# A nanobody against a HIRAN domain protein

The target was a HIRAN domain-containing protein from Roseobacteraceae, and the sequence used may represent just one domain of it.

Target sequence: MQVLIYKTSLLRLEVNLCRDAIYLGDPLQLVQEGSDDVAAFVKLPSRLPFGIGKARKVRAGYLENHAKKLIVPALAKGGQLRVRIVEIQAGHLNSEGIDMISISVWGDPADIIPTVPLGRIVSPTVA

The site brought together the target's N-terminal strand, a helix from the middle of the chain, and a proline-rich stretch toward the C terminus. The binder was a nanobody (VHH) of 113 residues, numbered here sequentially along the chain and not by an antibody scheme.

Starting design: QVQLQESGGGLVQAGGSLRLSCAASGNLSDFPVMGWYRQAPGKEREFVAAIFLPGNTYYADSVKGRFTISRDNAKNTVYLQMNSLKPEDTAVYYCASILDLYWGQGTQVTVSS

Predicted structure:
């Protein structure tokens, strides 16, 4: 296991740091959604009283493009990833008024790096 | 669009050292994984080494301990330091933006016994 992404921000947050029990070090699960997005899921406590029921799996947000490009190959191979919250900034404590969550991603570089290229490689014109 | 240009290849005796350079026309920070592949005559192209944006590295078993990949962001360049070279290391070496599948033109490395 090596660091693949030291720190990257989640986009389009769907959780609220004032309401939801989200803390530094919390694990996340990355899931590819459709062709274009990688979502990050966090477990939140049950809404039922006295701890009754199961933890809820809730979408926290999405990976930004540079992180997505790196992680999609690992997800396609079913590679093991360790994903943790490494930075939280509550919206009421910053000038933007927006919650911010950053994560780290650890994994096996072998799940990202092709060992033998398949077929003919064509130089694309896309930057 | 990125262009990659390798340099530093040549002829060297077994046990010798060589440093390859890969100059990129784009910003290396836009490419999460840069690396090197090689192709010996009559063989398939194979992975050699990679460097990730955080600075961590990954090597093929055949070169681990002998080759070192590094990057210089100020010069927008990736390096491959090759030590303790063997005749089996003879190949054309290609710089790559691994996830984007951009390749350089290649540089020949020949290790004589």
């Amino acid at each position: 296991m090596q660091v693949l992404i030291y720190k990257t921000s989640l986009l389009r947050l769907e959780v609220n740091l004032c309401r939801d029990a989200i803390y530094l070090g919390d694990p996340l699960q990355l899931v590819q959604e459709g062709s274009d997005d990688v979502a990050a899921f966090v477990k939140l406590p049950s809404r039922l009283p006295f701890g009754i029921g199961k933890a809820r799996k809730v979408r926290a947000g999405y990976l930004e493009n540079h992180a997505k490009k790196l992680i999609v190959p690992a997800l396609a191979k079913g590679g093991q990833l360790r994903v943790r919250i490494v930075e939280i900034q509550a919206g009421h404590l910053n000038s933007e008024g927006i919650d911010m969550i950053s994560i780290s991603v650890w994994g096996d570089p072998a799940d990202i790096i092709p060992t033998v290229p398949l077929g003919r490689i064509v130089s694309p014109t896309v930057a | 669009q990125v262009q990659l240009q390798e340099s530093g290849g040549g002829l060297v005796q077994a046990g010798g050292s060589l440093r390859l350079s890969c100059a990129a026309s784009g910003n290396l920070s836009d490419f999460p994984v840069m690396g090197w592949y090689r192709q010996a005559p009559g063989k398939e192209r194979e992975f050699v080494a990679a460097i990730f944006l955080p600075g961590n590295t990954y090597y093929a078993d055949s070169v681990k301990g002998r080759f070192t990949i590094s990057r210089d962001n100020a010069k927008n360049t990736v390096y491959l330091q090759m030590n303790s070279l063997k005749p089996e290391d003879t190949a054309v070496y290609y710089c790559a933006s691994i996830l984007d599948l951009y390749w350089g033109q290649g540089t020949q490395v020949t290790v004589s016994s």

All structures and effects described here came from computation, and none was measured in an experiment.

In the starting model, CDR1 and CDR3 met the target helix at K69 and L70, where the binder's D100 formed a salt bridge with K69. CDR2 spanned the target's strand and its P109 to I113 segment, while framework residues lay along the C-terminal stretch. Every substitution was made in the binder, and each variant was compared with its parent, the best design up to that point.

## CDR1 and CDR2 at the strand and helix

The first variant carried N56→D. In CDR2, N56 had hydrogen-bonded to target Q2 and to the backbone of target V3, and had also rested against V3. The aspartate form was predicted to perform worse than the parent, and the model could not place it reliably. Aspartate has nearly the shape of asparagine, but it is charged and its side chain cannot donate a hydrogen bond, so the amide probably mattered here.

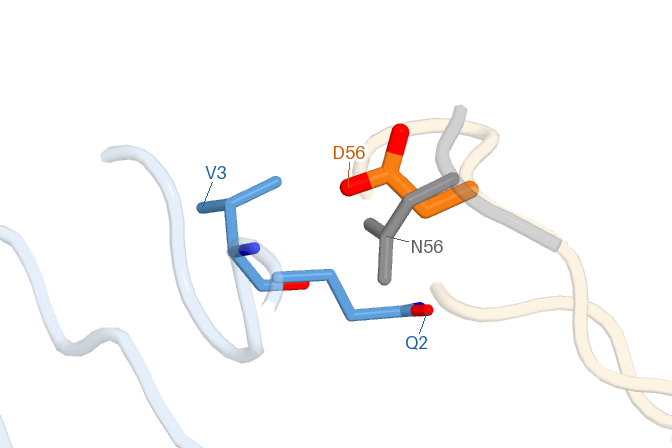
N56→D near target Q2 and V3, with the old side chain in gray, the new one in orange and target residues in blue. Each close-up shows one of several predicted models, with close polar atoms joined by dashes; the description keeps to bonds found in a majority of the models.

S29→H and P32→E were made together in CDR1. S29 had no persistent contact with the target, whereas P32 lay against target K69 and L70. Predicted affinity increased, and this variant became the parent. H29 now reached target H66, and E32 kept the contact with L70. Binder W103 also gained a main-chain hydrogen bond to target R120. The larger histidine may have bridged a gap that serine could not, although the pairing left each substitution's share unknown.

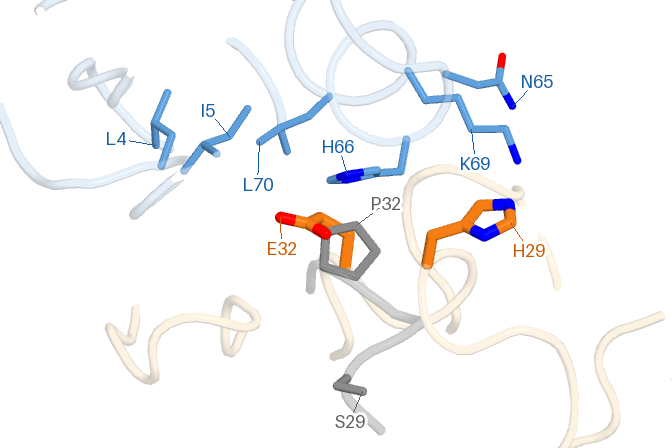
S29→H and P32→E, shown with target residues including H66, K69 and L70.

The next variant combined F52→L and Y58→K. F52 had touched target L4, P109, I112 and I113, and Y58 had covered target P109, A110 and I113. Swapping in this pair left a much weaker predicted binder, with no dependable docking geometry. Both rings had been removed from a largely nonpolar surface, and one had given way to a charge. Either loss could have been responsible.

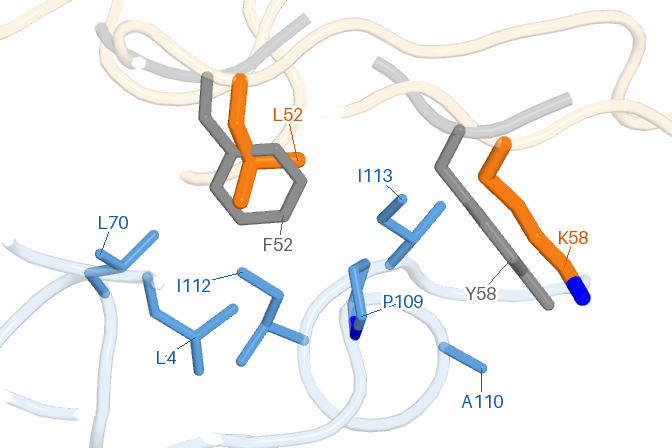
F52→L and Y58→K beside target L4, L70, P109, A110, I112 and I113.

F31→Q and L53→Y changed two residues that had no lasting contact with the target. Placed in the parent, they shifted predicted binding favorably, and both were carried forward. Y53 settled against target Y6, Q31 grazed target I5 and K7, and binder F47 gained a main-chain hydrogen bond to target T115, though a few contacts elsewhere lapsed. Contact between the tyrosine rings was a plausible benefit, as was replacing an idle hydrophobic group with a polar one, but the effects were not separated.

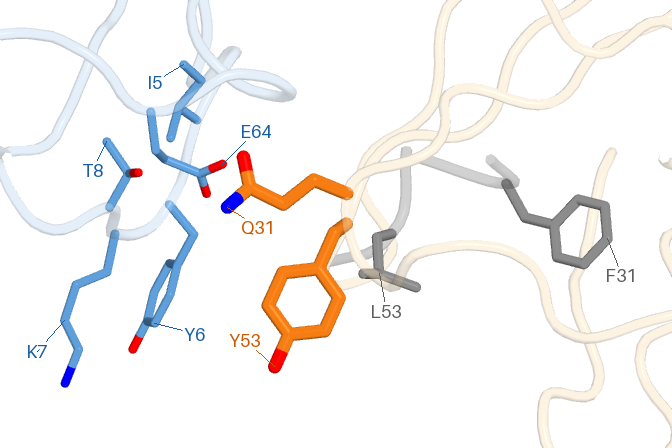
F31→Q and L53→Y near target I5, Y6 and K7, with the old binder laid onto the new pose.

## The P109 to I113 patch and its surroundings

Y58→L was paired with I98→V. Y58 had lain across target P109, A110 and I113, and I98 in CDR3 had also touched I113. This form was predicted to perform far worse than the parent, and its position on the target was uncertain. Both replacements stayed hydrophobic but were smaller, which suggested that nonpolar character alone was not enough around I113.

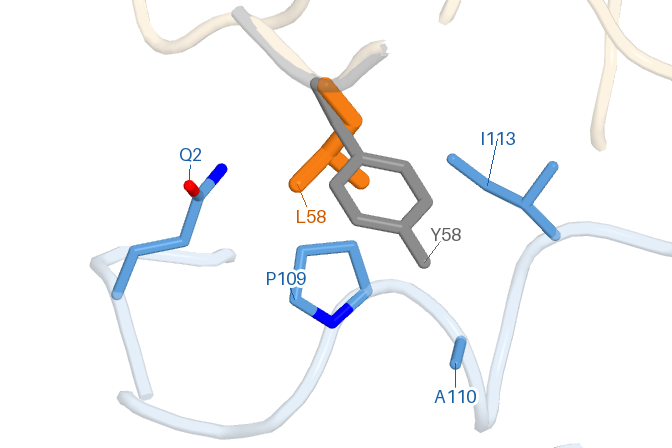
Y58→L near target P109, A110 and I113, with the variant laid onto the earlier design's pose.

P54→Q replaced a CDR2 proline that sat against target Y6. With the parent as reference, computed affinity decreased. Q54 still touched Y6, but the neighboring Y53 no longer did, and the bond from binder F47 to target T115 disappeared. Proline restricts the backbone, so it may have held the loop in a shape that presented Y53 to the target.

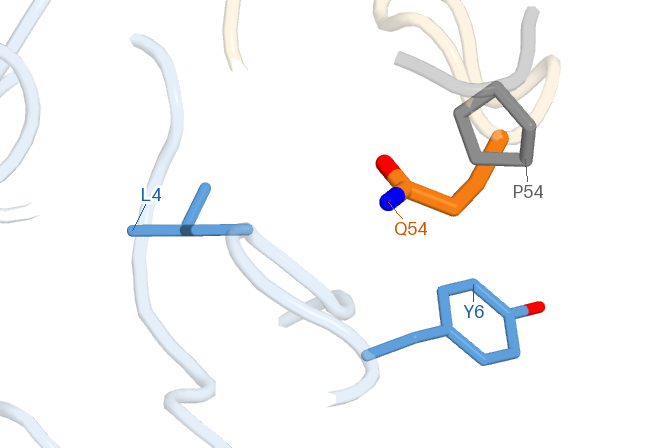
P54→Q beside target L4 and Y6.

H29→F exchanged the histidine resting on target H66 for another ring. The swap left a weaker predicted binder. F29 found no stable partner, and packing from binder Y53 to target Y6 and from binder W103 to target P117 was lost. Since phenylalanine is also flat and aromatic, the result pointed to histidine's polar nitrogens or smaller size as the useful feature.

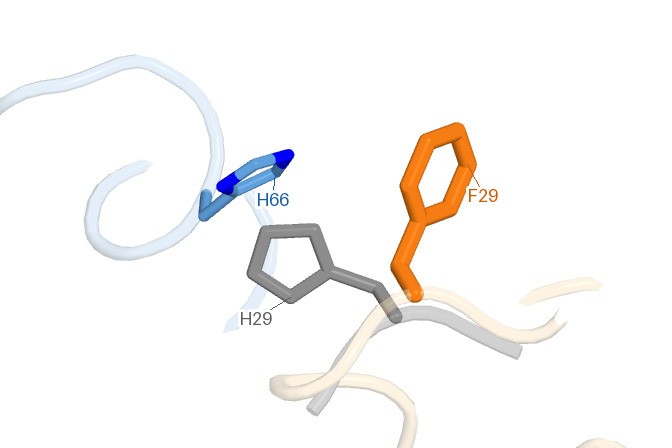
H29→F beside target H66.

Y58→I altered only the tyrosine covering target P109, A110 and I113. In the parent it shifted predicted binding very unfavorably, and no trustworthy pose emerged. This showed that a change at position 58 was sufficient for a large computed loss. A compact, branched side chain probably could not span the surface that the ring had covered.

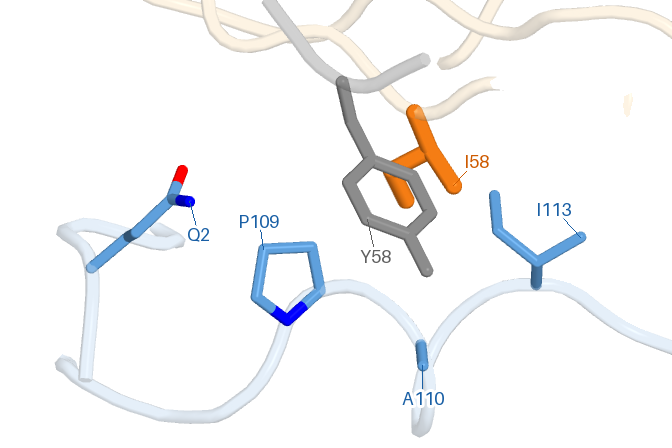
Y58→I with target Q2, P109, A110 and I113.

Q31→M and Y58→V came together. Q31 had only brushed target I5 and K7, while Y58 had its usual contacts with target P109, A110 and I113. The variant was predicted to perform far worse than the parent and could not be docked with confidence. Valine is smaller still than isoleucine, so position 58 was the likely cause, and little could be learned about M31.

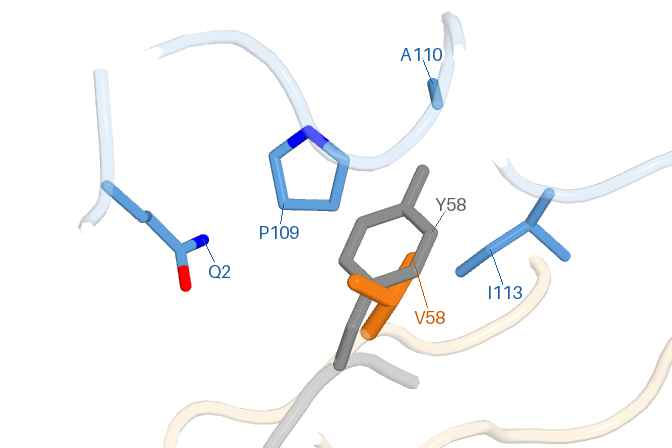
Y58→V with target Q2, P109, A110 and I113.

H29→N and N56→K followed. H29 had contacted target H66, and in this parent N56 lay against target V3 and hydrogen-bonded to its backbone. Predicted affinity fell. N29 scarcely reached H66, and K56 stayed against V3 without the hydrogen bond. Asparagine may have been too short at 29 and lysine poorly shaped for the strand at 56, though neither was tested alone.

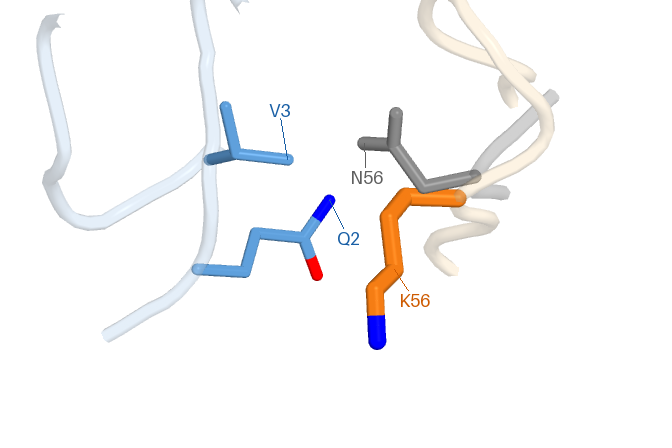
N56→K near target Q2 and V3.

Q31→V was combined with Y102→R. Q31 had skimmed target I5 and K7, and Y102 in CDR3 had no regular partner. Swapping these in gave a binder predicted to be about as good as the parent, which was retained. V31 leaned on target I5 and H66, and R102 lightly touched target S123, but binder Y53 lost target Y6 and binder W103 lost target G119 and R120. Gains and losses may have cancelled.

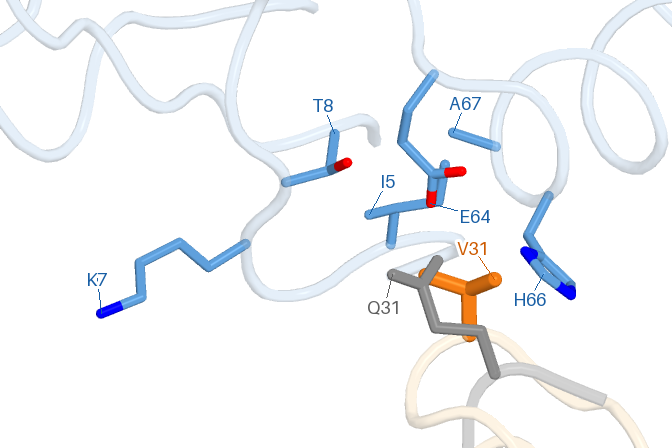
Q31→V among target residues including I5, K7 and H66.

Y58→N put a small amide in place of the ring on target P109, A110 and I113. It moved predicted binding sharply in the unfavorable direction, leaving the binder's placement unresolved. Asparagine can hydrogen-bond as tyrosine can, but it offers little nonpolar surface. Taken with the aliphatic and charged replacements, this suggested that the patch needed a broad, flat side chain.

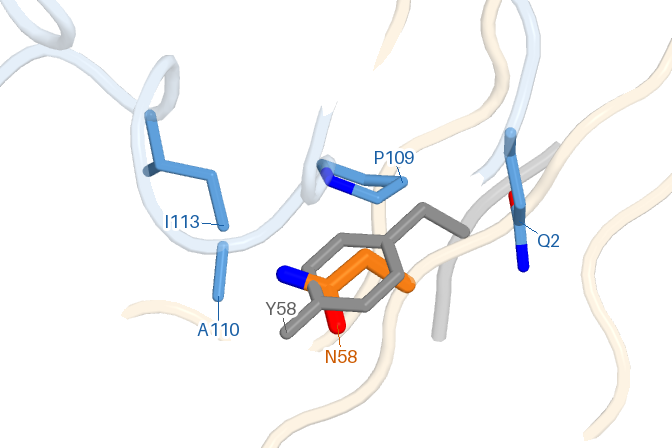
Y58→N with target Q2, P109, A110 and I113.

H29→K and Y53→I replaced the residues touching target H66 and Y6, respectively. The resulting form was predicted to perform worse than the parent. Neither new side chain held a contact with the target. Like the leucine originally at 53, isoleucine failed to engage Y6, consistent with a preference for a ring there, although K29 could also have accounted for the decline.

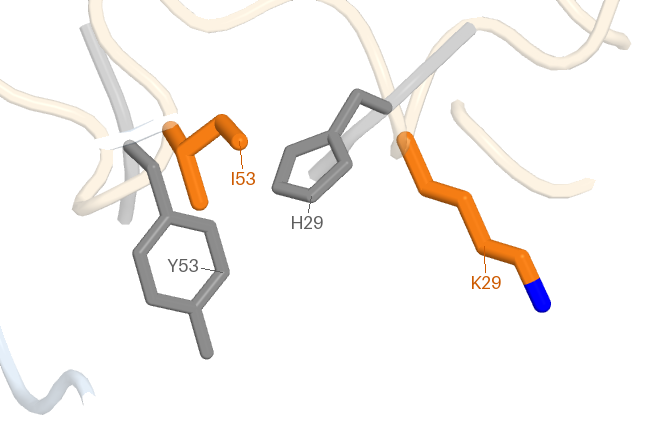
H29→K and Y53→I with the old binder laid onto the new pose, where no target residue is close enough to be drawn.

## CDR3 and the neighboring loops

L99→P changed a CDR3 leucine that had rested on target L70. Computed affinity increased greatly, and the variant became the parent. P99 contacted both K69 and L70 of the target helix, and the binder shifted its pose. Binder V33 now met target L70, and framework E44 met target P117 and L118, while some contacts, including binder F52 with target I113, were given up. Proline may have stiffened CDR3 and allowed a better overall fit, so the gain probably extended beyond its own contacts.

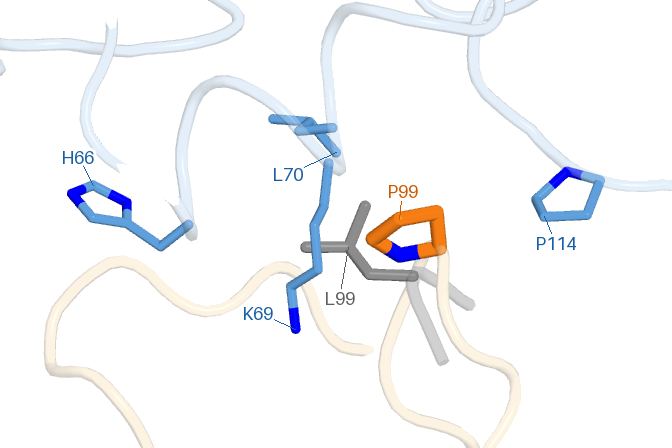
L99→P near target H66, K69, L70 and P114.

F52→V shrank the CDR2 residue that now touched target L4, P109 and I112. The substitution left a far weaker predicted binder. V52 retained only L4, and the pose moved again, taking binder E44 away from target P117 and L118. New contacts elsewhere did not compensate. Phenylalanine had apparently linked the strand to the P109 segment, a reach that valine lacked and that leucine, in the earlier pair, may also have lacked.

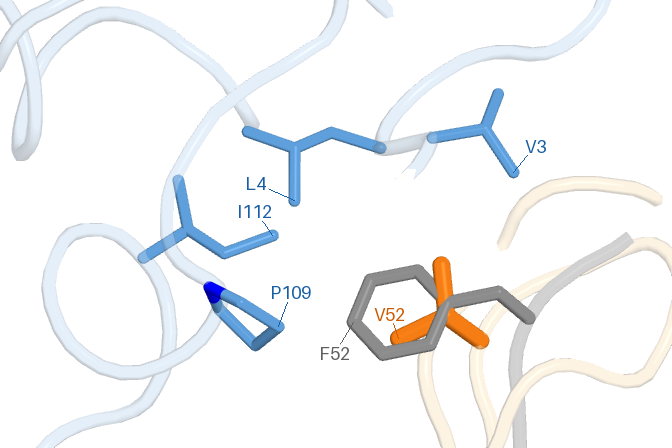
F52→V with target V3, L4, P109 and I112.

Q31→E and Y53→F were introduced together. In the current pose Q31 hydrogen-bonded to the backbone of target K7, and Y53 lay against target Y6. The pair left predicted binding about where it was and was not kept. E31 bonded to the backbone of both Y6 and K7, and F53 preserved the ring contact, while binder H29 lost its hydrogen bond to target H66. The hydroxyl of Y53 therefore appeared dispensable, at least alongside E31.

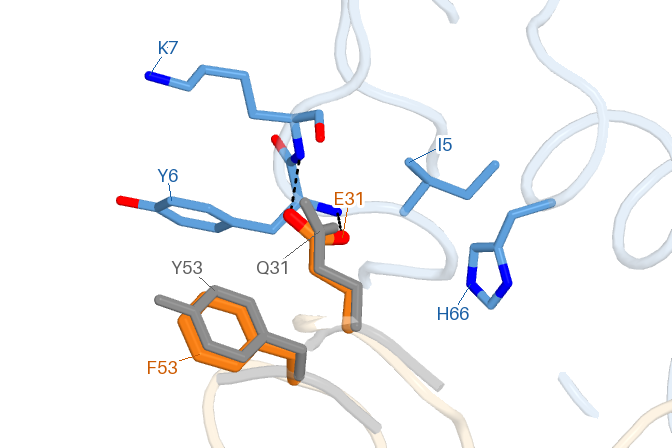
Q31→E and Y53→F near target I5, Y6, K7 and H66.

I98→Y and D100→E both lay in CDR3. I98 had touched target I113 and P114, and D100 had formed the salt bridge with target K69. This form was predicted to perform on a par with the parent, which again stayed in place. E100 kept the bridge, and Y98 contacted target L70, I112 and P114 and hydrogen-bonded to the I112 backbone. Binder V33 lost target L70, however, and binder E44 lost target P117, so the larger residues may simply have redistributed the contacts.

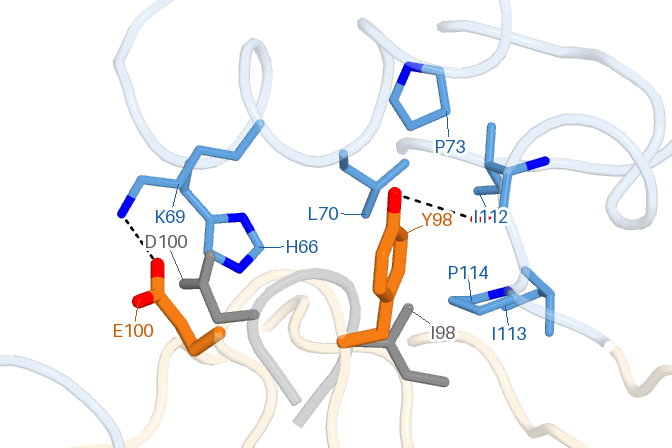
I98→Y and D100→E near target K69, L70, I112, I113 and P114.

## The whole interface

The best design overall carried S29→H, F31→Q, P32→E, L53→Y and L99→P. It was predicted to bind far better than the starting design, and its interface was modelled with confidence.

Final design: QVQLQESGGGLVQAGGSLRLSCAASGNLHDQEVMGWYRQAPGKEREFVAAIFYPGNTYYADSVKGRFTISRDNAKNTVYLQMNSLKPEDTAVYYCASIPDLYWGQGTQVTVSS

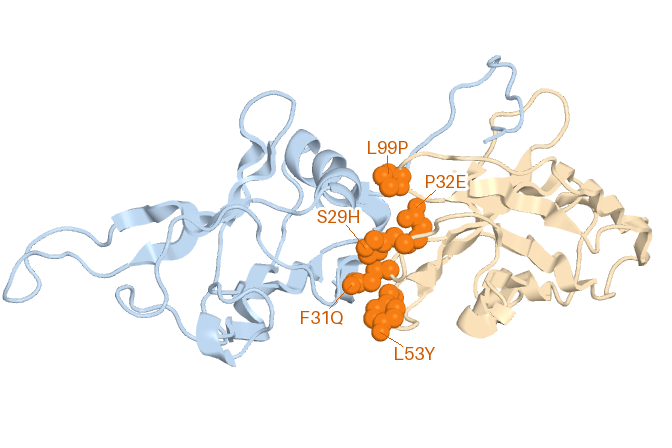
The final complex, with the target in pale blue, the binder in pale orange and side chains that differ from the start as orange spheres.

The predictions favored large aromatic side chains at binder positions 52 and 58, covering the nonpolar surface formed by target L4 and the P109 to I113 segment. Every variant that replaced either ring suffered a large computed loss, although other aromatics were not tried.

Along the target's N-terminal strand and the adjoining loop, they favored the neutral amide of N56 at Q2 and V3, and proline at 54 with a ring at 53 against Y6. At the target helix they favored histidine at 29 beside H66 and proline at 99 on K69 and L70, the substitution with the largest predicted gain. An acidic residue at 100 maintained the bridge to K69, while framework Y37, E44, R45, F47 and W103 supported the target's C-terminal stretch. Binder positions 31, 98 and 102 appeared more tolerant, on the evidence of paired substitutions.

The predictions argued against smaller or nonaromatic residues at 52 and 58, a charge at 56, glutamine at 54 and phenylalanine at 29. They also gave no advantage to new local contacts when established ones were lost elsewhere.